Scientist: The target is the copper chaperone PCu(A)C from an unclassified Leucobacter, possibly just one domain of it: MLHLEHGWVRAGRDDVTGFFGTLHNSSGLEITVRGGRSPAANAVELHDIIQQHDGRKQMTQLANGITIPAQGSITLAPGGLHGMLIGLDHRLNDGERVQIALETNTAHVELTLTARRRPPTTSL

The starting minibinder is: MTALEKLLKLIRDYLKKHPDAEVDVYRWSDTVFEVYVDDSFFVFQKDGDNLRLIDSDDPEILLQ

Colleague: All the structures and binding outcomes here come from computation, not measurement.

Scientist: What do S40Y and V43I do in the binder's third strand?

Colleague: The variant is predicted to bind more weakly. Binder Val43 lies against target Pro78, while Ser40 has no steady partner. Both replacements add bulk, which may crowd the fit, but the variant has no reliable placement to show it. We keep the starting design as the current lead.

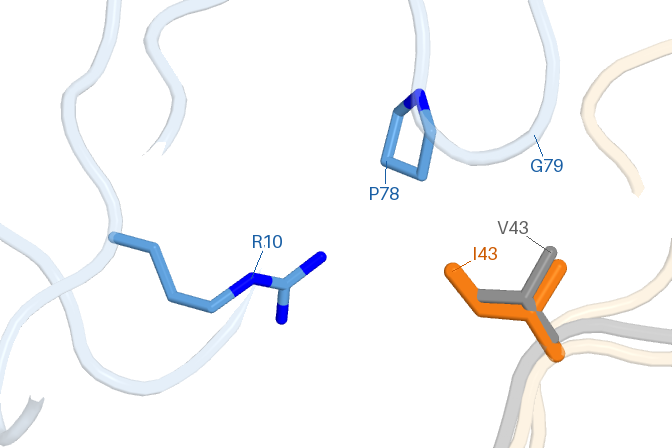
V43I near target Arg10, Pro78 and Gly79, with the old side chain gray, the new one orange and target residues blue. Here and below, any dashes link polar atoms that lie close in one sampled model; the discussion ignores those that don't recur across predictions.

Scientist: How about E22R, V32W and Y36Q?

Colleague: Again it is predicted to bind more weakly, with an uncertain pose. In the current lead, Glu22 forms a salt bridge with target Arg118, Val32 rests on target Gly79, and Tyr36 hydrogen-bonds to target Arg10 while lying against Arg118 and Pro119. Charge repulsion, extra bulk or the missing ring could each be responsible.

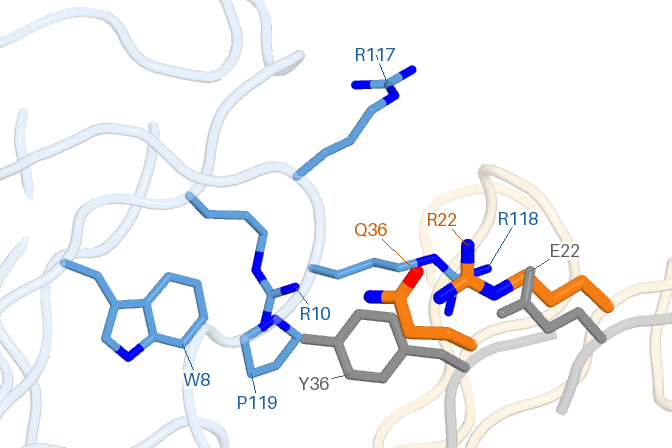
Y36Q and E22R with target Trp8, Arg10, Arg117, Arg118 and Pro119.

Scientist: And D24E, E34A and Q45Y?

Colleague: That combination is predicted to bind far more weakly. Binder Asp24 and Glu34 form salt bridges with target Arg118 and Arg10 respectively, and binder Gln45 hydrogen-bonds to target Lys57. Alanine cannot pair with arginine, a plausible cost, though the new contacts are too uncertain to read.

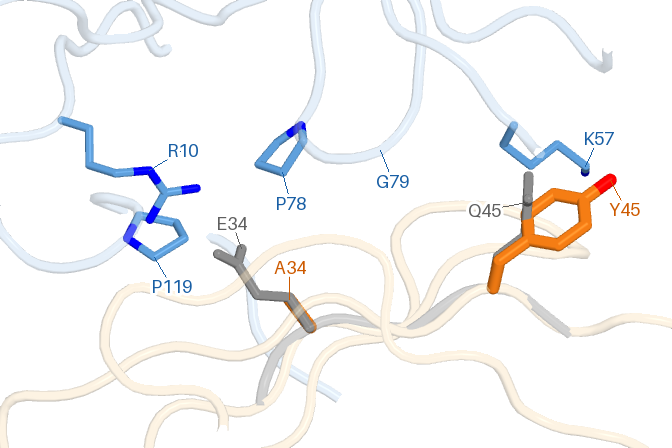
Q45Y and E34A, overlaid on the earlier pose, with target Arg10, Lys57, Pro78 and Gly79.

Scientist: What happens with W28M, V32N and D38W?

Colleague: The model has it binding much more weakly and finds no dependable pose. Binder Trp28, in the first strand, nestles among target Trp8, Ala77, Pro78 and Pro119. A flexible methionine probably covers that nonpolar patch less well. Binder Val32's contact with target Gly79 and Asp38's backbone hydrogen bond to target Arg118 may also suffer.

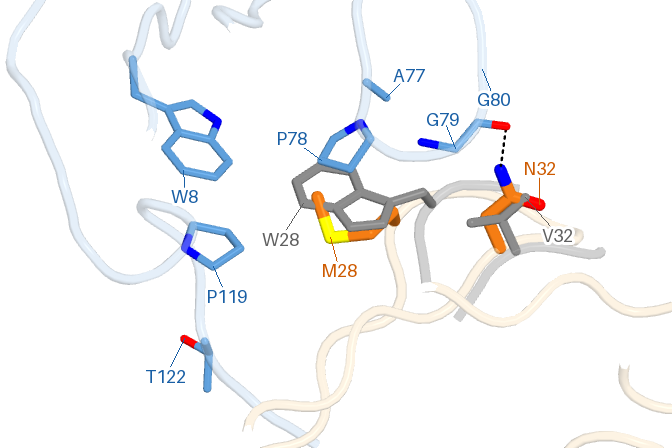
W28M and V32N with target Trp8, Ala77, Pro78, Gly79 and Pro119.

Scientist: What about Y26H, Y36F and D39K?

Colleague: Predicted binding is about the same, so the current lead stays. Binder Tyr26 spans target Pro119, Thr122 and Ser123, whereas histidine keeps only Pro119. Phe36 still meets target Arg118 and Pro119 but lacks the hydroxyl that bonds to Arg10, and binder Glu34 loses target Pro78. New interactions may compensate: binder Lys39 makes a backbone hydrogen bond to target Arg117, and binder Asp55 pairs with target Arg13.

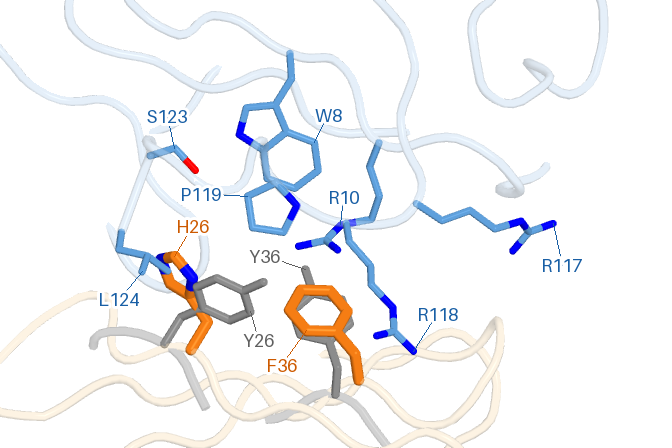
Y36F and Y26H with target Arg10, Arg118, Pro119 and Ser123.

Scientist: How does a trial of W28T, F41W and I54L fare?

Colleague: It is predicted to bind far more weakly, with no trustworthy placement. Threonine seems too small for the patch that binder Trp28 covers. The trial also enlarges Phe41, which lies against target Arg10 and Arg13, and reshapes Ile54, which only grazes target Ile49 and Gly79.

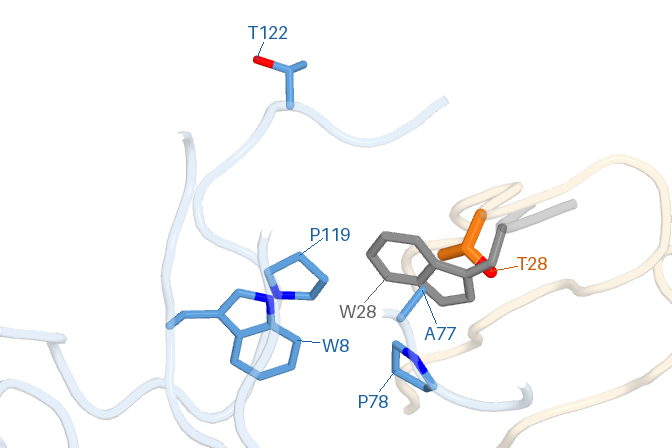
W28T with target Trp8, Ala77, Pro78, Pro119 and Thr122.

Scientist: What comes of I11A in the helix, with T31D and D58N in loops?

Colleague: This one is predicted to bind more tightly and becomes the current lead. None of these positions holds a steady target contact before or after. Binder Glu22 now also leans against target Arg118, but the contacts don't really explain the gain.

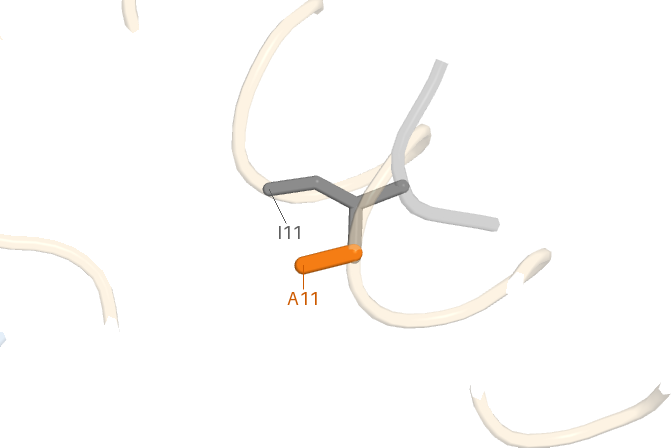
I11A, with no target residue close enough to draw.

Scientist: Building on that, what about V25L, F41W and I54E?

Colleague: It should bind more weakly, according to the prediction. Like valine, binder Leu25 touches target Leu124 and shares a backbone hydrogen bond with it. Trp41 still meets target Arg10 and Arg13, and Glu54 only brushes target Ile49 and Lys57. A charge beside nonpolar Ile49 may be unfavorable, but such similar contacts leave the cause unclear.

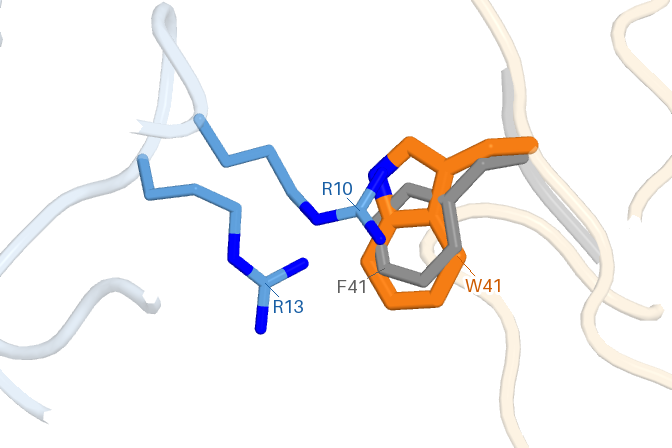
F41W with target Arg10 and Arg13.

Scientist: And E22D, W28F and E34Q?

Colleague: The variant is predicted to bind much more weakly, and its pose is unresolved. Each replacement looks mild, yet aspartate shortens the reach toward target Arg118, phenylalanine offers the Trp8 patch less surface, and glutamine cannot form a salt bridge with Arg10. Those costs may add up.

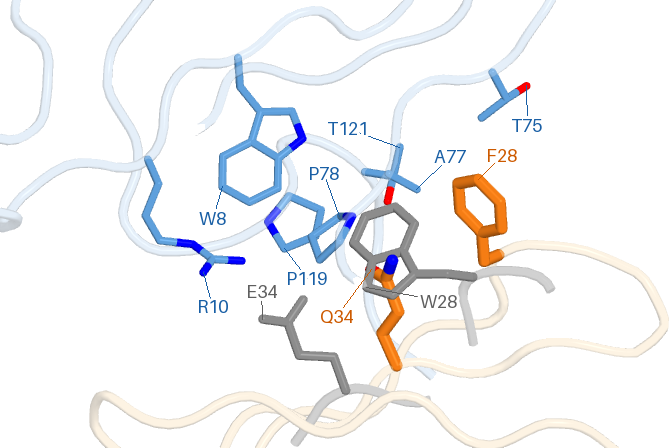
W28F and E34Q with target Trp8, Arg10, Ala77, Pro78 and Pro119.

Scientist: What if W28T and F41W come with R52S?

Colleague: It is predicted to bind far more weakly. Binder Thr28 loses target Trp8 and Pro119 and only skims Ala77 and Pro78, which supports the idea that this patch needs a broad ring. Trp41 keeps target Arg10 but loses Arg13, and Ser52 lacks arginine's hydrogen bond to the backbone of target Gly55. Other contacts rearrange, including a new salt bridge from binder Asp57 to target Arg13, without making up the loss.

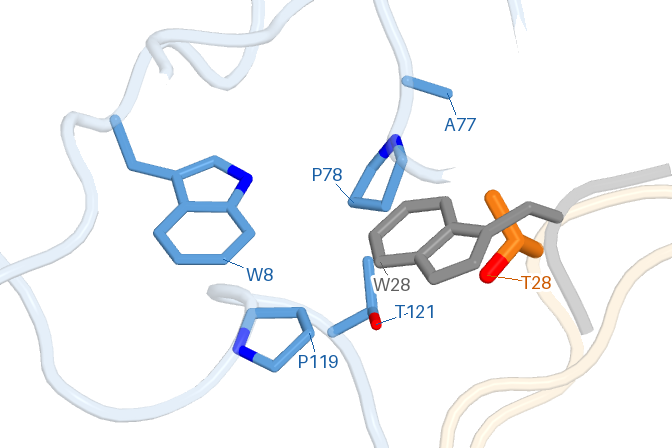
W28T with target Trp8, Ala77, Pro78, Pro119 and Thr121.

Scientist: How do R27F and V43L do?

Colleague: The pair is predicted to bind more weakly. Binder Leu43 retains target Pro78, but Phe27 gives up arginine's contact with target Leu124. Nearby, binder Val25 loses its backbone hydrogen bond to Leu124, and Asp24 and Tyr26 no longer lie against target Ser123. Although binder Asp55 gains a salt bridge to target Arg13, the first strand's hold on the target's tail appears to loosen.

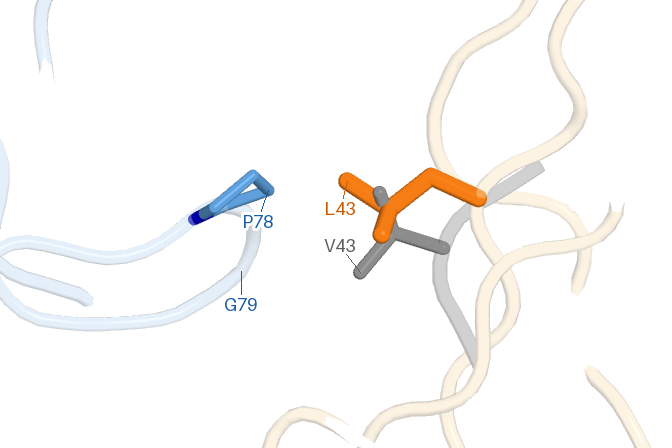
V43L with target Pro78 and Gly79.

Scientist: What about E22D, Y26F and D38K?

Colleague: In the prediction it binds far more weakly, with no settled placement. Binder positions 22 and 38 both meet target Arg118, so a shorter acid and a new positive charge may suit it poorly. Phe26 also drops the hydroxyl from the ring lying along target Pro119, Thr122 and Ser123.

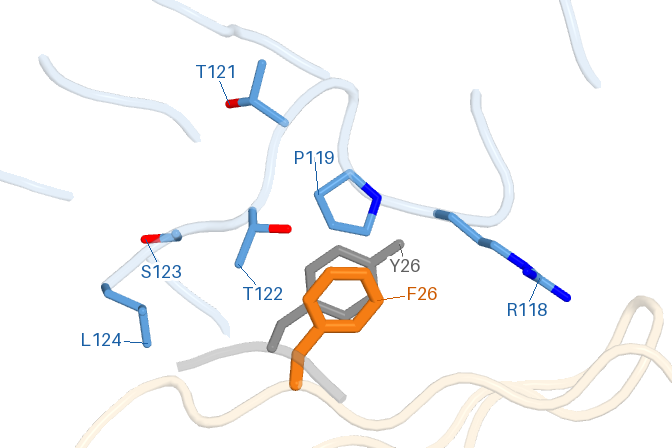
Y26F with target Pro119, Thr122, Ser123 and Leu124.

Scientist: And V32A with V43T?

Colleague: Together they are predicted to bind more tightly, so both enter the current lead. Binder Ala32, in the second strand, still rests on target Gly79, and Thr43 on target Pro78. Binder Asp55 gains a salt bridge with target Arg13, while Glu22 loses its bridge with Arg118. Compact side chains may let the sheet settle better against this proline-glycine loop, though neither replacement is tested alone.

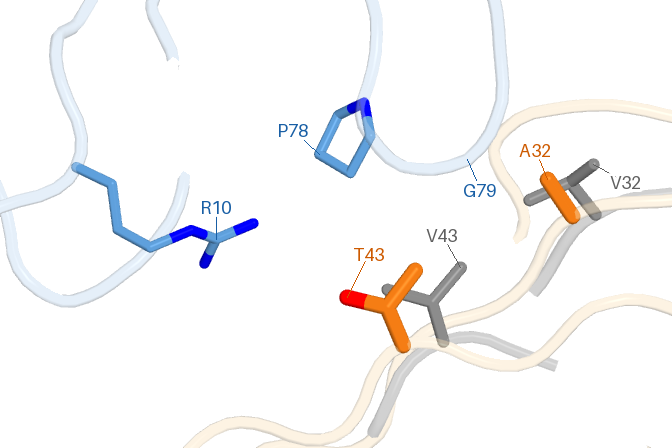
V43T and V32A with target Arg10, Pro78 and Gly79.

Scientist: What do Y26W and W28L give?

Colleague: A variant predicted to bind much more weakly, whose pose cannot be trusted. Binder Tyr26 and Trp28 both touch target Pro119. Leucine probably underfills the patch by target Trp8, and a bigger ring at position 26 does not make up for it.

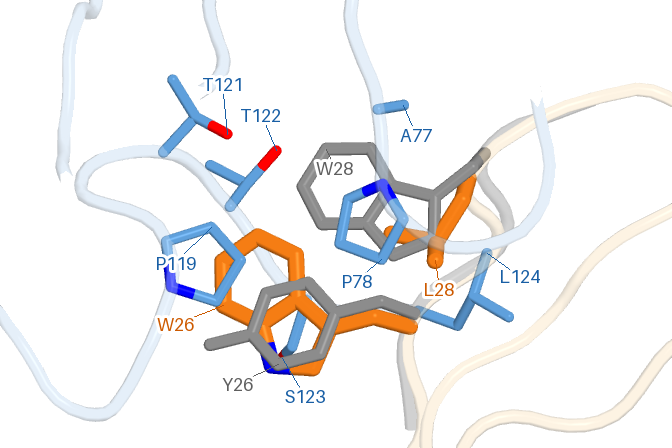
Y26W and W28L with target Ala77, Pro78, Pro119, Thr122 and Ser123.

Scientist: How about D39E and F41M?

Colleague: That pair is predicted to bind far more weakly. Binder Glu39 gains a salt bridge and a backbone hydrogen bond with target Arg117, which aspartate only grazes, and Glu22 recovers its bridge to Arg118. But Met41 hardly reaches target Arg10 and Arg13, and binder Arg27 loses target Leu124. Flat aromatic rings pair well with arginine, so losing Phe41 plausibly outweighs the added charge pairs.

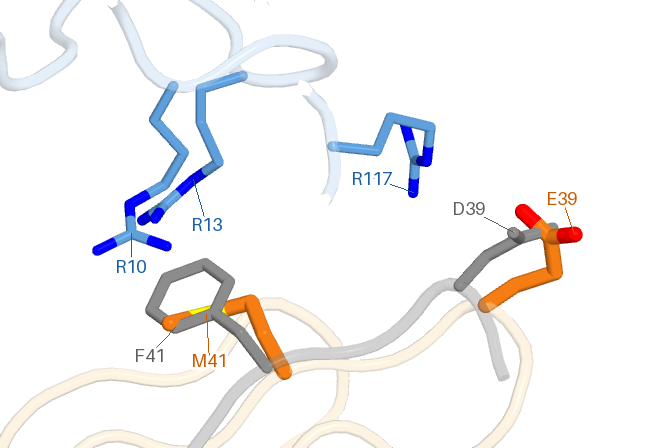
F41M and D39E with target Arg10, Arg13 and Arg117.

Scientist: And Y26F with E34R?

Colleague: It is expected to bind much more weakly, and no pose is convincing. Binder Glu34 pairs with target Arg10 and touches Pro78, so arginine there would trade attraction for repulsion. That is my main suspect, although Tyr26's missing hydroxyl may contribute.

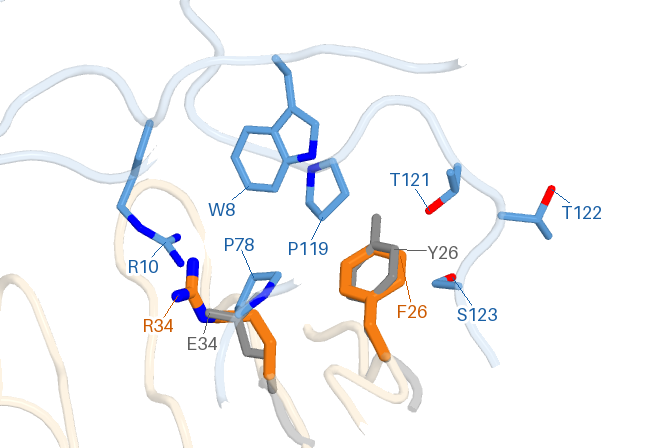
Y26F and E34R, overlaid on the earlier pose, with target Arg10, Pro78, Pro119 and Thr122.

Scientist: What happens with K17R, I54V and D57N?

Colleague: The result is predicted to bind more tightly, and all three join the current lead. Binder Val54, in the fourth strand, sits against target Ile49, which isoleucine only grazes. Arg17 in the helix has no steady contact, like the lysine before it, and Asn57 only brushes target Arg13 and Arg117, as aspartate does. A better nonpolar fit at position 54 is a reasonable guess, but it isn't isolated.

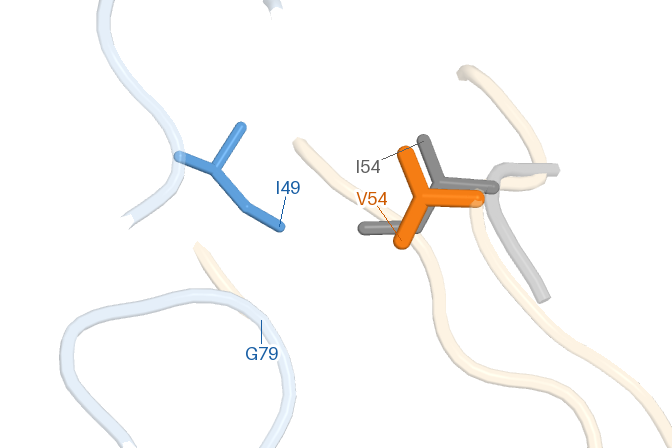
I54V with target Ile49 and Gly79.

Scientist: What about D24E, R52K and N57D?

Colleague: They give a design predicted to bind more weakly. Binder Glu24 keeps the salt bridge to target Arg118 but loses aspartate's hydrogen bond and close contact with Ser123, suggesting that the shorter acid serves both better. Asp57 only skims target Arg13. Lys52 bonds to the backbone of target Gly55, which Arg52 no longer does in the current lead, and binder Gln45 and Asp55 gain contacts with target Lys57 and Met59 respectively, evidently not enough.

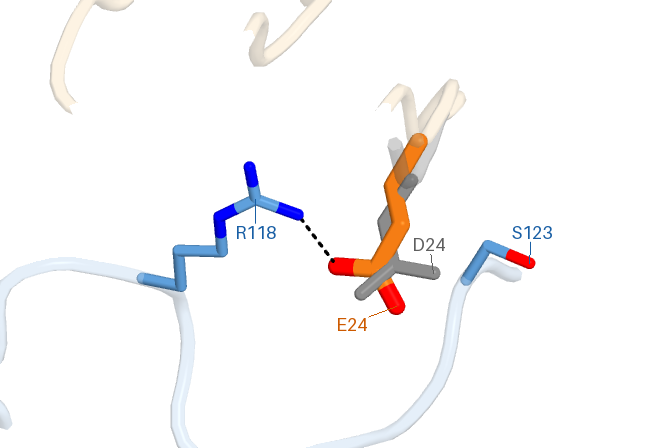
D24E with target Arg118 and Ser123.

Scientist: And E22D, D38I and N57V?

Colleague: This variant is predicted to bind far more weakly, which the contacts don't explain. Binder Asp22 adds a salt bridge to target Arg118, Ile38 keeps the backbone hydrogen bond to that residue, and Val57 now rests against target Arg13. Nonpolar side chains may simply suit these loops poorly amid so much charge.

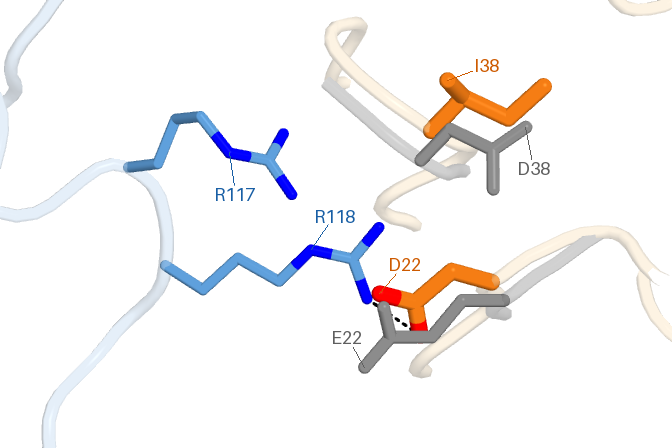
E22D and D38I with target Arg117 and Arg118.

Scientist: Which design comes out best overall?

Colleague: The current lead, carrying I11A, K17R, T31D, V32A, V43T, I54V, D57N and D58N. It is predicted to bind far more tightly than the start, with a confidently modelled interface: MTALEKLLKLARDYLKRHPDAEVDVYRWSDDAFEVYVDDSFFTFQKDGDNLRLVDSNNPEILLQ

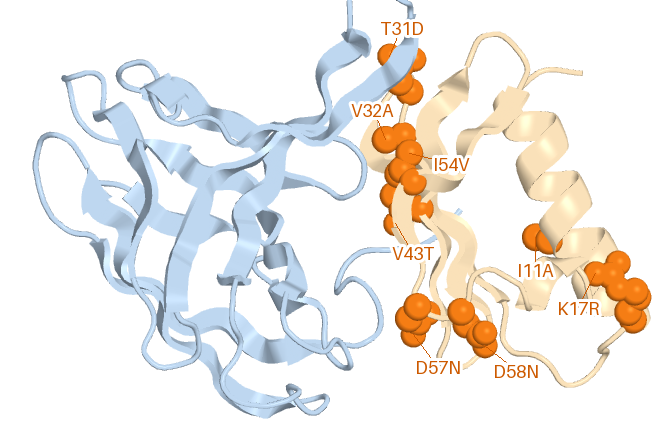
The final complex, with the target pale blue, the binder pale orange and side chains that differ from the start as orange spheres.

Scientist: So what does this target want from a binder?

Colleague: The predictions favor a sheet that presents aromatic rings and well-placed acids, though every trial combines replacements, so each position's role is inferred. Binder Trp28 covers target Trp8, Ala77, Pro78 and Pro119, and every variant that replaces it is predicted to bind far more weakly. Binder Phe41 suits target Arg10 and Arg13 better than tryptophan or methionine appears to. Tyr26 and Tyr36 flank target Pro119, with histidine and phenylalanine, respectively, tolerated in one combination.

Among the acids, the predictions favor binder Glu34 against target Arg10, Asp24 against Arg118 and Ser123, and Asp55 against Arg13, with Glu22 and Asp38 beside Arg118. Binder Val25 and Arg27 hold target Leu124. Compact side chains fit best at binder positions 32, 43 and 54, facing target Gly79, Pro78 and Ile49 respectively.

The predictions argue against shrinking Trp28, removing or reversing Glu34's charge, adding bulk at positions 32 and 43, and giving up aromatic contact for an extra salt bridge.